# Mutating a minibinder against the divalent cation tolerance protein of Cyclonatronum

Target sequence: MEDKFVMLYVTTANVSEAQSIARTLLVHKLIACANILPRVQSLYRMDGVITEDEEAIMLVKTLESKLEEVENRITELHSYTVPCILQISTIRGNDAYINWIHSEITGDTPKPLNLSP

Starting binder sequence: GKKEYKKAIKILIKEVKKLHKEAEKLAKAGFKSEEDAEEYEELVVQQIRNIKVLADLARKTGDKKDKEAVEEVTDLAYDKEFQKAYVEFRERLQ

The predicted pose of the binder on its target:
């Protein structure tokens, strides 16, 4: 199976949590990068009442082969008992960027993606 | 009841603070080995496990004061300076 580029959409209680999780994932070479959107407004229904909170969003860029371990580590490090961790599984990107993601996680020189024999 | 939940909240906050102090010792010493870094990782995980229980208890009491107390100790598990020291050490190992 080809090791496809994937992205995870993760909400955290705040930026500090997102940064801490991202740092741990990076140090273990489980992700290539994370983008953190601070101060997002989350609106949802809790106990029948529309509730508003301020949260952060962490967008994680990794490889399909790492998904299970990444999800497990995020769950372990996340302050919520049931965190929002959603995979965005259909991603197209420029070859150079995707090659960089592979190199950051595996340490290997990436294969040319569109090489024809 | 509420009284039992509030007692449990106090106990668990104390435990998170204890675990934080243990993590602080490792971080301020600069992580002398991979075993120290692994111990730090485990201490953070244990703080977070307690925080998950704390959040559930604070929801059950419904008190704003309990929610605020849980938020304050949650920041201890994500201490930026300890995390920076941990990352610097892990990167030197690579």
């Amino acid at each position: 199976m080809e090791d496809k580029f994937v992205m995870l959409y993760v909400t955290t209680a705040n930026v500090s949590e997102a940064q801490s999780i991202a740092r741990t994932l990076l140090v273990h070479k489980l992700i290539a990068c994370a983008n953190i959107l601070p101060r997002v407004q989350s609106l949802y229904r809790m106990d029948g009442v529309i509730t508003e909170d301020e949260e952060a969003i962490m967008l994680v860029k990794t490889l399909e082969s790492k998904l299970e371990e990444v999800e497990n580590r995020i769950t372990e490090l996340h302050s919520y008992t049931v965190p929002c961790i959603l995979q965005i599984s259909t991603i197209r990107g420029n070859d150079a960027y995707i090659n960089w993601i592979h190199s950051e996680i595996t340490g290997d020189t990436p294969k040319p993606l569109n090489l024809s024999p | 009841g509420k009284k039992e939940y509030k007692k449990a909240i106090k106990i668990l906050i104390k435990e998170v603070k204890k675990l934080h102090k243990e993590a602080e010792k490792l971080a301020k010493a600069g992580f002398k080995s991979e075993e120290d870094a692994e111990e730090y990782e485990e201490l953070v995980v244990q703080q977070i496990r307690n925080i998950k229980v704390l959040a559930d208890l604070a929801r059950k009491t419904g008190d704003k004061k309990d929610k605020e107390a849980v938020e304050e100790v949650t920041d201890l598990a994500y201490d930026k300076e300890f995390q920076k020291a941990y990352v610097e050490f892990r990167e030197r190992l690579q």

All structures and effects described here are computed predictions, not measurements.

## Y78L

Binder Y78, in a loop, lies against target S16, E17, S20 and S79 and hydrogen-bonds to the backbone of L77 and S79. If Y78L is introduced, the prediction is a large loss of binding, so the starting design remains the parent sequence.

The mutant has no reliable placement on the target. Leucine lacks both the broad ring and the hydroxyl, and probably cannot span this polar patch.

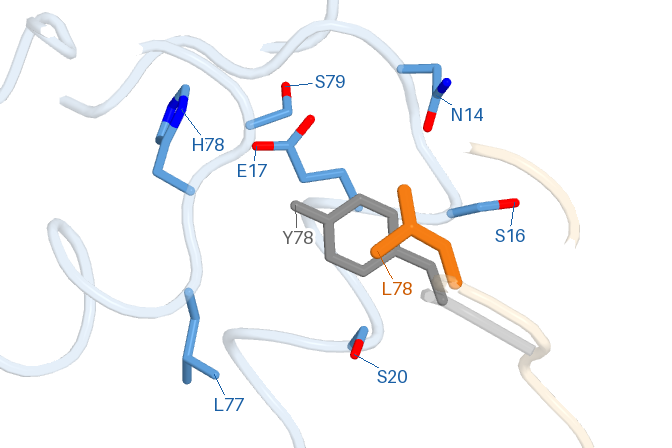
Y78L laid onto the parent's pose near target S16, E17, S20, L77 and S79, with the old side chain gray, the new one orange and target residues blue. Each close-up shows one of several predicted models, with close polar atoms joined by dashes; some don't hold up in repeat predictions, and the text doesn't count them.

## A55K

Binder A55, in helix 2, makes no consistent contact with the target. For binding, A55K is predicted to be beneficial, and this mutant becomes the parent sequence.

The lysine rests against target S79 and hydrogen-bonds to it. Nearby, binder D56 gains a hydrogen bond to target T81, and binder R59 meets target M46. The longer side chain seems to bridge a gap and help seat the helix.

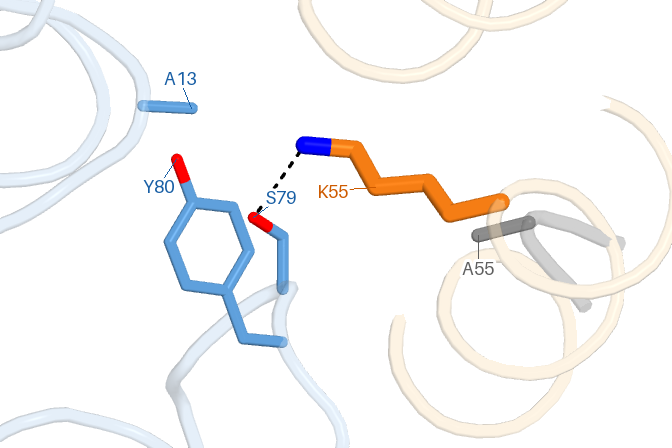
A55K near target A13, S79 and Y80.

## K52V/R59F/D75T/Y86I

In helix 2, binder K52 hydrogen-bonds to the backbone of target T75 and lies against Y80 and T81, while binder R59 touches target M46 and forms a salt bridge with D47. Binder D75 (helix 3) grazes target N14, and binder Y86 (helix 4) hydrogen-bonds to target H28. The predicted outcome is a large loss of affinity.

No dependable complex emerges. Several polar contacts become impossible at once, so no single mutation can be blamed.

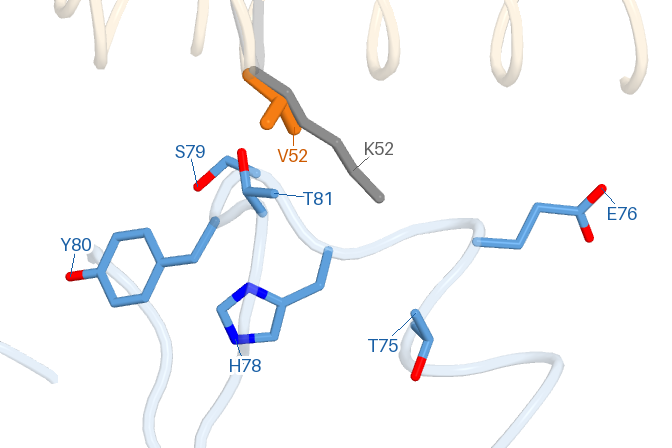
K52V laid onto the parent's pose near target T75, Y80 and T81.

## Q83M

Binder Q83, in helix 4, hydrogen-bonds to target S20, R23 and T24 and leans on the first two. With Q83M, predicted binding stays about the same, and the parent sequence is kept.

Methionine still covers target S20 and R23 but makes none of the hydrogen bonds. Filling this space may matter more than bonding within it.

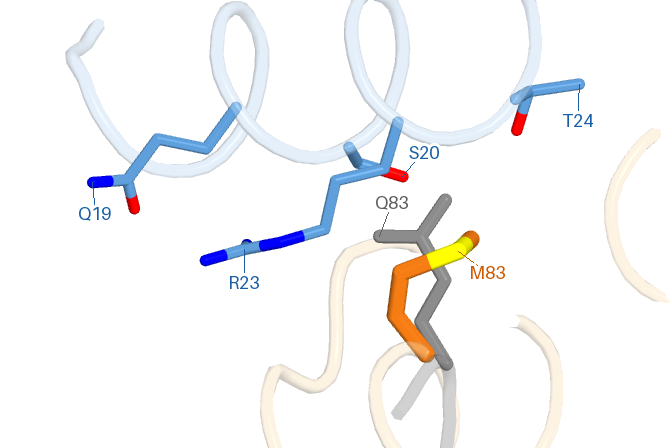
Q83M near target S20, R23 and T24.

## K84E

Binder K84, also in helix 4, has no persistent target contact. For predicted binding, K84E is inconsequential and is not retained.

The glutamate only brushes target R23, forming no salt bridge. Binder K80 now sits near that like-charged arginine, and binder Q83 loses some hydrogen bonds, which may offset any electrostatic benefit.

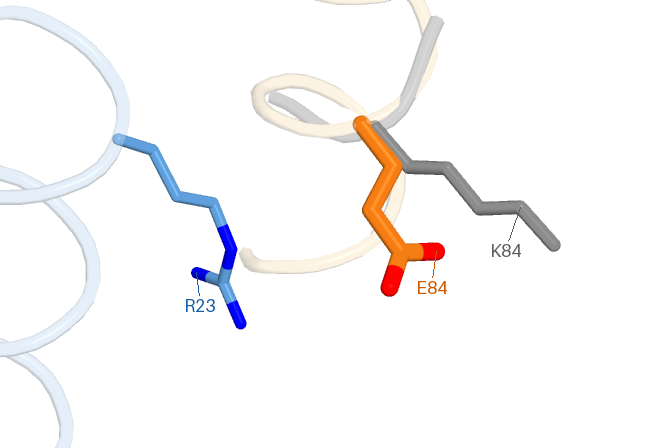
K84E near target R23.

## I48Q

Binder I48, in helix 2, rests on target L77. The predicted result of I48Q is a loss of affinity.

Glutamine keeps that contact and adds a hydrogen bond to the backbone of target L77, but binder Y78 loses its hold on target S79. The longer polar side chain may disturb the neighboring tyrosine, costing more than the new bond returns.

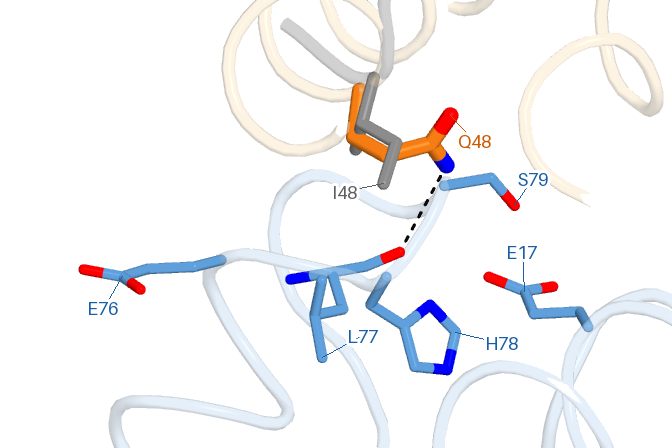
I48Q near target E76, L77 and S79.

## K52H/D56S/R59V/Q94E

Along helix 2, binder K52 meets target T75, Y80 and T81, binder D56 hydrogen-bonds to target T81, and binder R59 engages target M46 and D47. The binder's terminal Q94 hydrogen-bonds to the backbone of target V27. If all four are replaced, binding is expected to suffer greatly.

Binder H52 keeps target T81 but bonds to the backbone of H78 instead of T75. Binder S56 and V59 lose contact, and E94 merely skims target K29. Shorter side chains along helix 2 probably cannot reach their former partners, though the individual effects are unresolved.

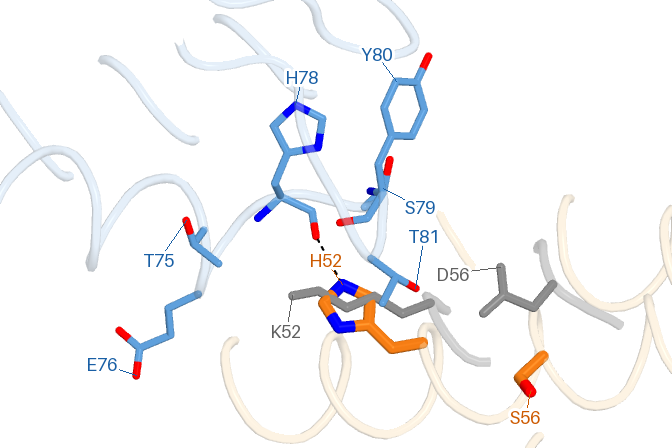
K52H and D56S near target T75, H78, Y80 and T81.

## E41F/V87A/R90K/Q94K

Binder E41, in helix 2, hydrogen-bonds to target H28 and forms a salt bridge with R73. In helix 4, binder V87 touches target R23 and binder R90 touches target V27, whose backbone bonds to binder Q94. For binding, this combination is predicted to be harmful.

Binder F41 lies against target T24, R73 and L77. Binder A87 only grazes target V27, binder K90 stays on it, and binder K94 meets target K29. Target H28 loses its bonds to both E41 and Y86 of the binder, and the new packing apparently fails to compensate for the combined losses.

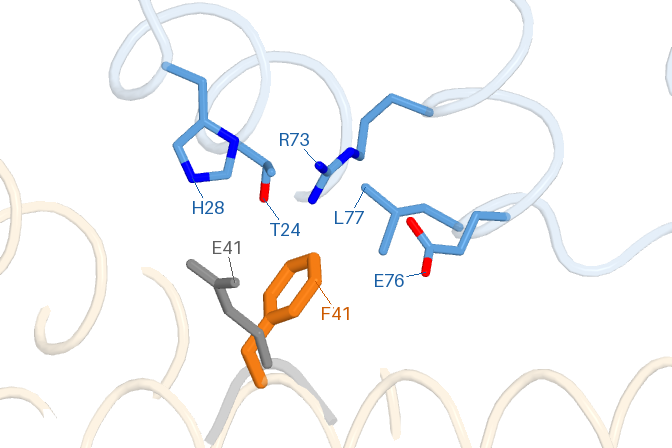
E41F near target T24, H28, R73 and L77.

## E4A

Binder E4 sits in helix 1, without a lasting target contact. The prediction for E4A is essentially no change in affinity, and it is set aside.

Alanine makes no contact either, as suits a position away from the interface.

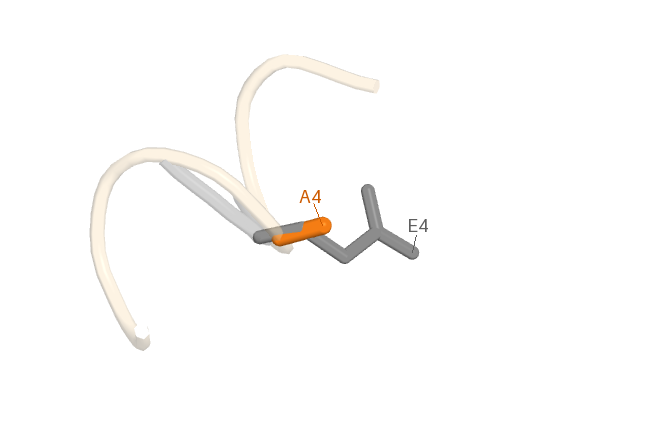
E4A, with no target residue close enough to be drawn.

## I48T

Binder I48 is the helix 2 residue resting on target L77. If I48T is introduced, binding is expected to stay about level, so the parent sequence stands.

Threonine still touches target L77 and adds a hydrogen bond to the backbone of E76. Unlike glutamine, it leaves the contacts of binder Y78 intact. A compact, β-branched shape may count for more here than a purely nonpolar side chain.

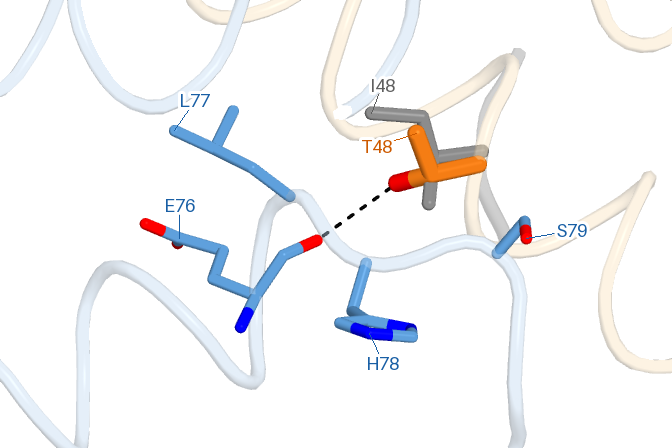
I48T near target E76 and L77.

## R90K

Binder R90, in helix 4, lies against target V27. For predicted binding, R90K makes little difference and is not adopted.

Lysine touches the same valine. Both residues have long aliphatic stems, so the contact probably does not need the guanidinium group.

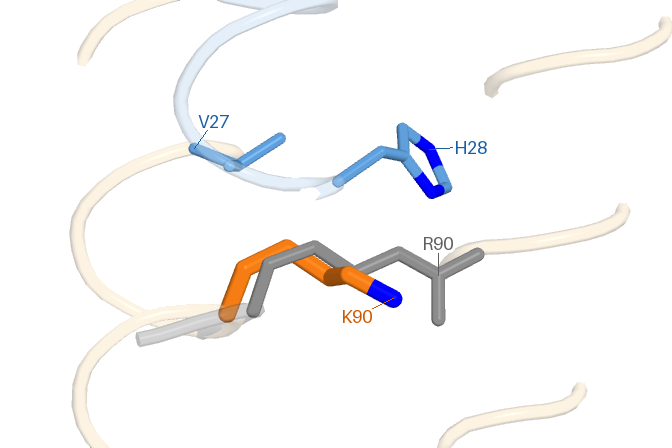
R90K near target V27 and H28.

## E41R/I51V/Y78F/Q94G

Binder E41 pairs with target H28 and R73, and binder I51, also in helix 2, touches target S79. Binder Y78 bonds to the backbone of target L77 and S79, and binder Q94 to that of target V27. The predicted outcome is a steep drop in affinity.

Binder R41 switches to a salt bridge with target E76, binder V51 keeps target S79, and binder G94 barely reaches target K29. Binder F78 still covers target E17, S20 and S79 but loses S16 and the backbone bonds. Together with Y78L, this suggests that the hydroxyl matters, although the other mutations could contribute.

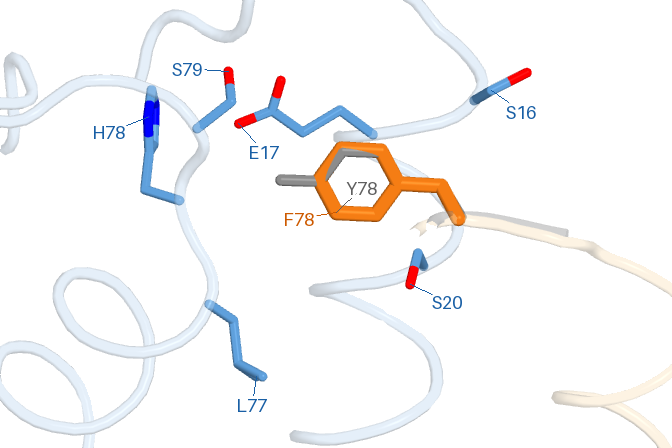
Y78F near target S16, E17, S20, L77 and S79.

## K52F

Binder K52 reaches from helix 2 to the backbone of target T75, lying along Y80 and T81. With K52F, binding is predicted to be severely impaired.

The mutant finds no convincing binding position. A rigid ring cannot donate the lysine's hydrogen bond and may fit the space poorly. This single mutation also makes position 52 a suspect in the combinations containing K52V and K52H.

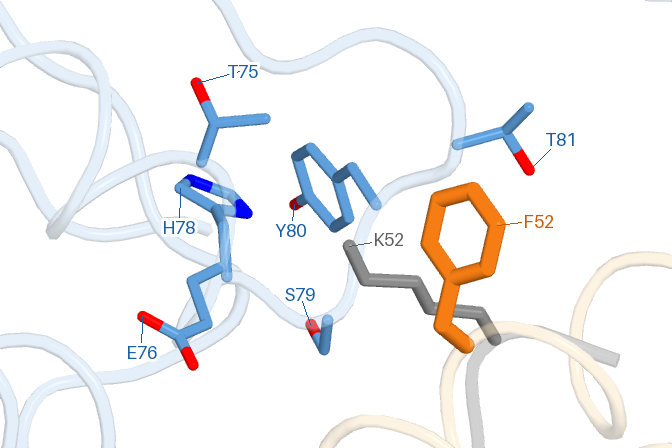
K52F laid onto the parent's pose near target T75, Y80 and T81.

## R59N/T74K/D75A/Y86N

Binder R59 engages target M46 and D47, and binder Y86 hydrogen-bonds to target H28. In helix 3, binder T74 and D75 lightly touch target S79 and N14, respectively. For binding, this set is predicted to be detrimental.

Binder N59, A75 and N86 make no stable contact. Binder K74 settles on target S79 while binder K55 loses it, so the two lysines may compete. That competition cannot be separated from the other losses.

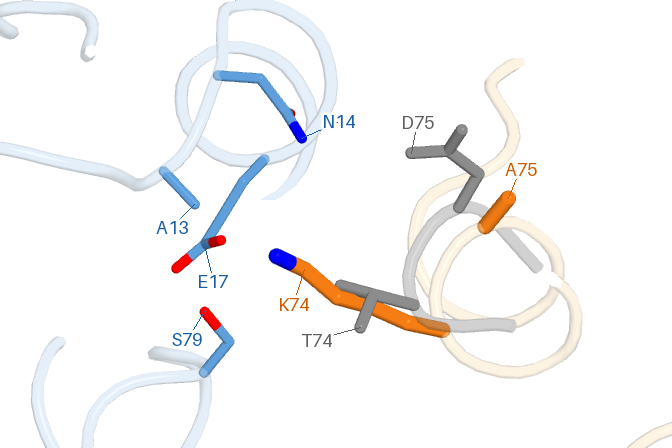
T74K and D75A near target N14 and S79.

## L54A/K80E/Q83M/R90Y

Binder L54, in helix 2, has no regular target contact. In helix 4, binder K80 grazes target R23, binder Q83 bonds to target S20, R23 and T24, and binder R90 rests on target V27. The predicted outcome is a gain of affinity, and this mutant becomes the parent sequence.

Binder A54 stays out of contact, E80 remains at the fringe of target R23, and M83 covers target S20 and R23. Binder Y90 spreads over target V27 and H28. Elsewhere, binder D75 gains a hydrogen bond to target N14, while binder Q94 loses its bond to target V27.

Q83M was neutral alone. The broader ring at 90 and the removal of a positive charge near target R23 are plausible contributors, but neither is tested separately.

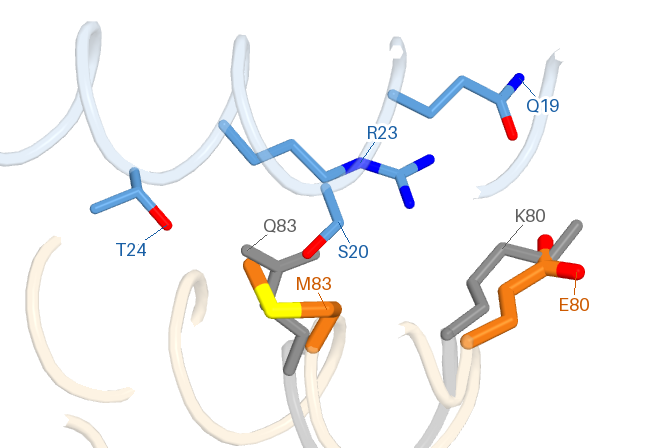
Q83M and K80E near target S20, R23 and T24.

## T74Y

Binder T74, in helix 3, makes only glancing contact with target S79. If T74Y is introduced, weaker binding is expected.

The tyrosine reaches target A13, and binder K52 adds contacts with target H78 and S79. However, binder D56, R59 and Y78 lose contacts with target T81, M46 and S79, respectively. As with lysine here, a larger side chain may crowd the region around target S79.

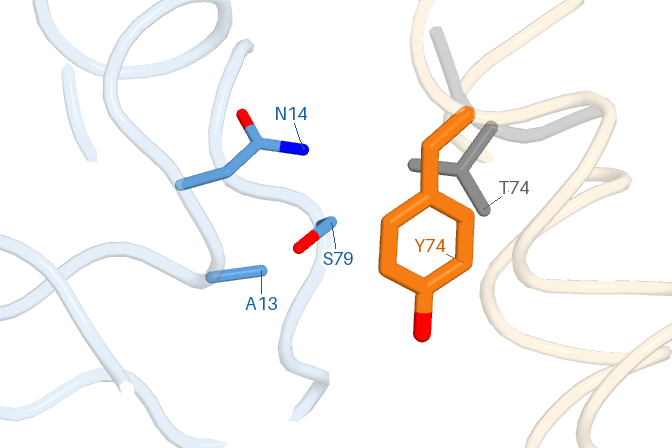
T74Y near target A13, N14 and S79.

## I48S/D75M/M83Q/Y86D

Binder I48 rests on target L77, and binder D75 hydrogen-bonds to target N14. Binder M83 covers target S20 and R23, while binder Y86 touches target V27 and bonds to H28. For binding, these mutations are predicted to be very harmful.

The model gives no trustworthy arrangement of the two proteins. Small polar residues at 48 and 86 plausibly strip cover from target L77 and V27, but neither mutation is isolated.

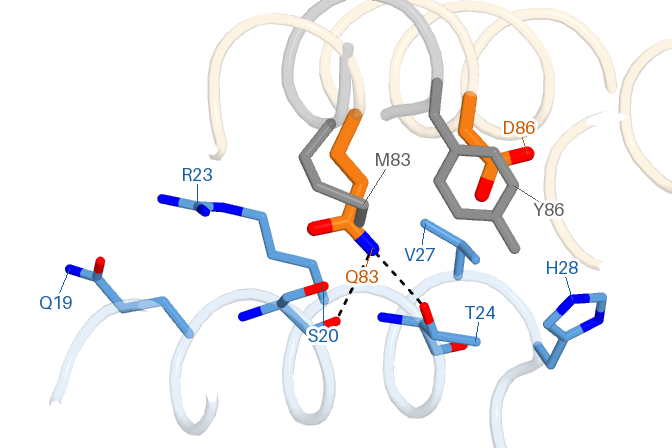
M83Q and Y86D near target S20, R23, V27 and H28.

## Y86F

Binder Y86, in helix 4, lies against target V27 and hydrogen-bonds to H28. The prediction for Y86F is about the same affinity, and the parent sequence is kept.

Phenylalanine retains the valine contact without the hydrogen bond, suggesting that the ring does most of the work.

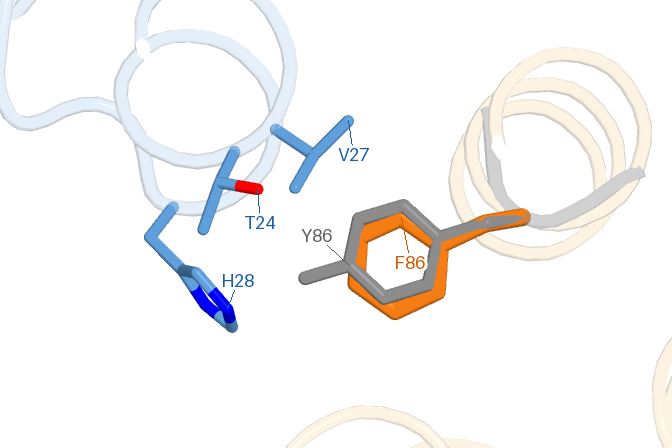
Y86F near target V27 and H28.

## The final design

The best design carries L54A/A55K/K80E/Q83M/R90Y. Its interface is modelled with confidence, and it is predicted to bind far better than the starting design.

Final binder sequence: GKKEYKKAIKILIKEVKKLHKEAEKLAKAGFKSEEDAEEYEELVVQQIRNIKVAKDLARKTGDKKDKEAVEEVTDLAYDEEFMKAYVEFYERLQ

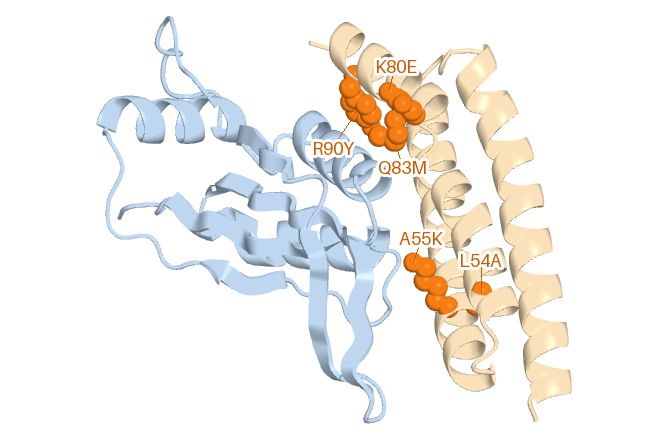
The final complex, with the target pale blue, the binder pale orange and the side chains that differ from the start as orange spheres.

## What this target wants from a binder

The predictions favor a binder that grips the target's T75 to T81 stretch, partly through its backbone. Binder Y78 and K52 are the most sensitive positions tested singly, and lysine at 55 adds a useful contact with target S79. Binder position 48 suits a compact branched residue, isoleucine or threonine, against target L77. Around these, the favored design keeps binder E41 against target H28 and R73, binder D56 against target T81, and binder R59 against target M46 and D47, although these are changed only in combinations.

Along the target helix from S20 to H28, packing appears more important than hydrogen bonding. Binder position 83 accepts glutamine or methionine, and 86 accepts tyrosine or phenylalanine. Tyrosine at 90 and glutamate at 80 are supported only as part of a set.

The predictions argue against replacing binder K52 or Y78 with nonpolar residues, putting glutamine at 48 or adding bulk at 74. Combinations that shorten the helix 2 side chains or remove the ring at 86 also fare poorly, and a new contact is no sure gain when it displaces established ones.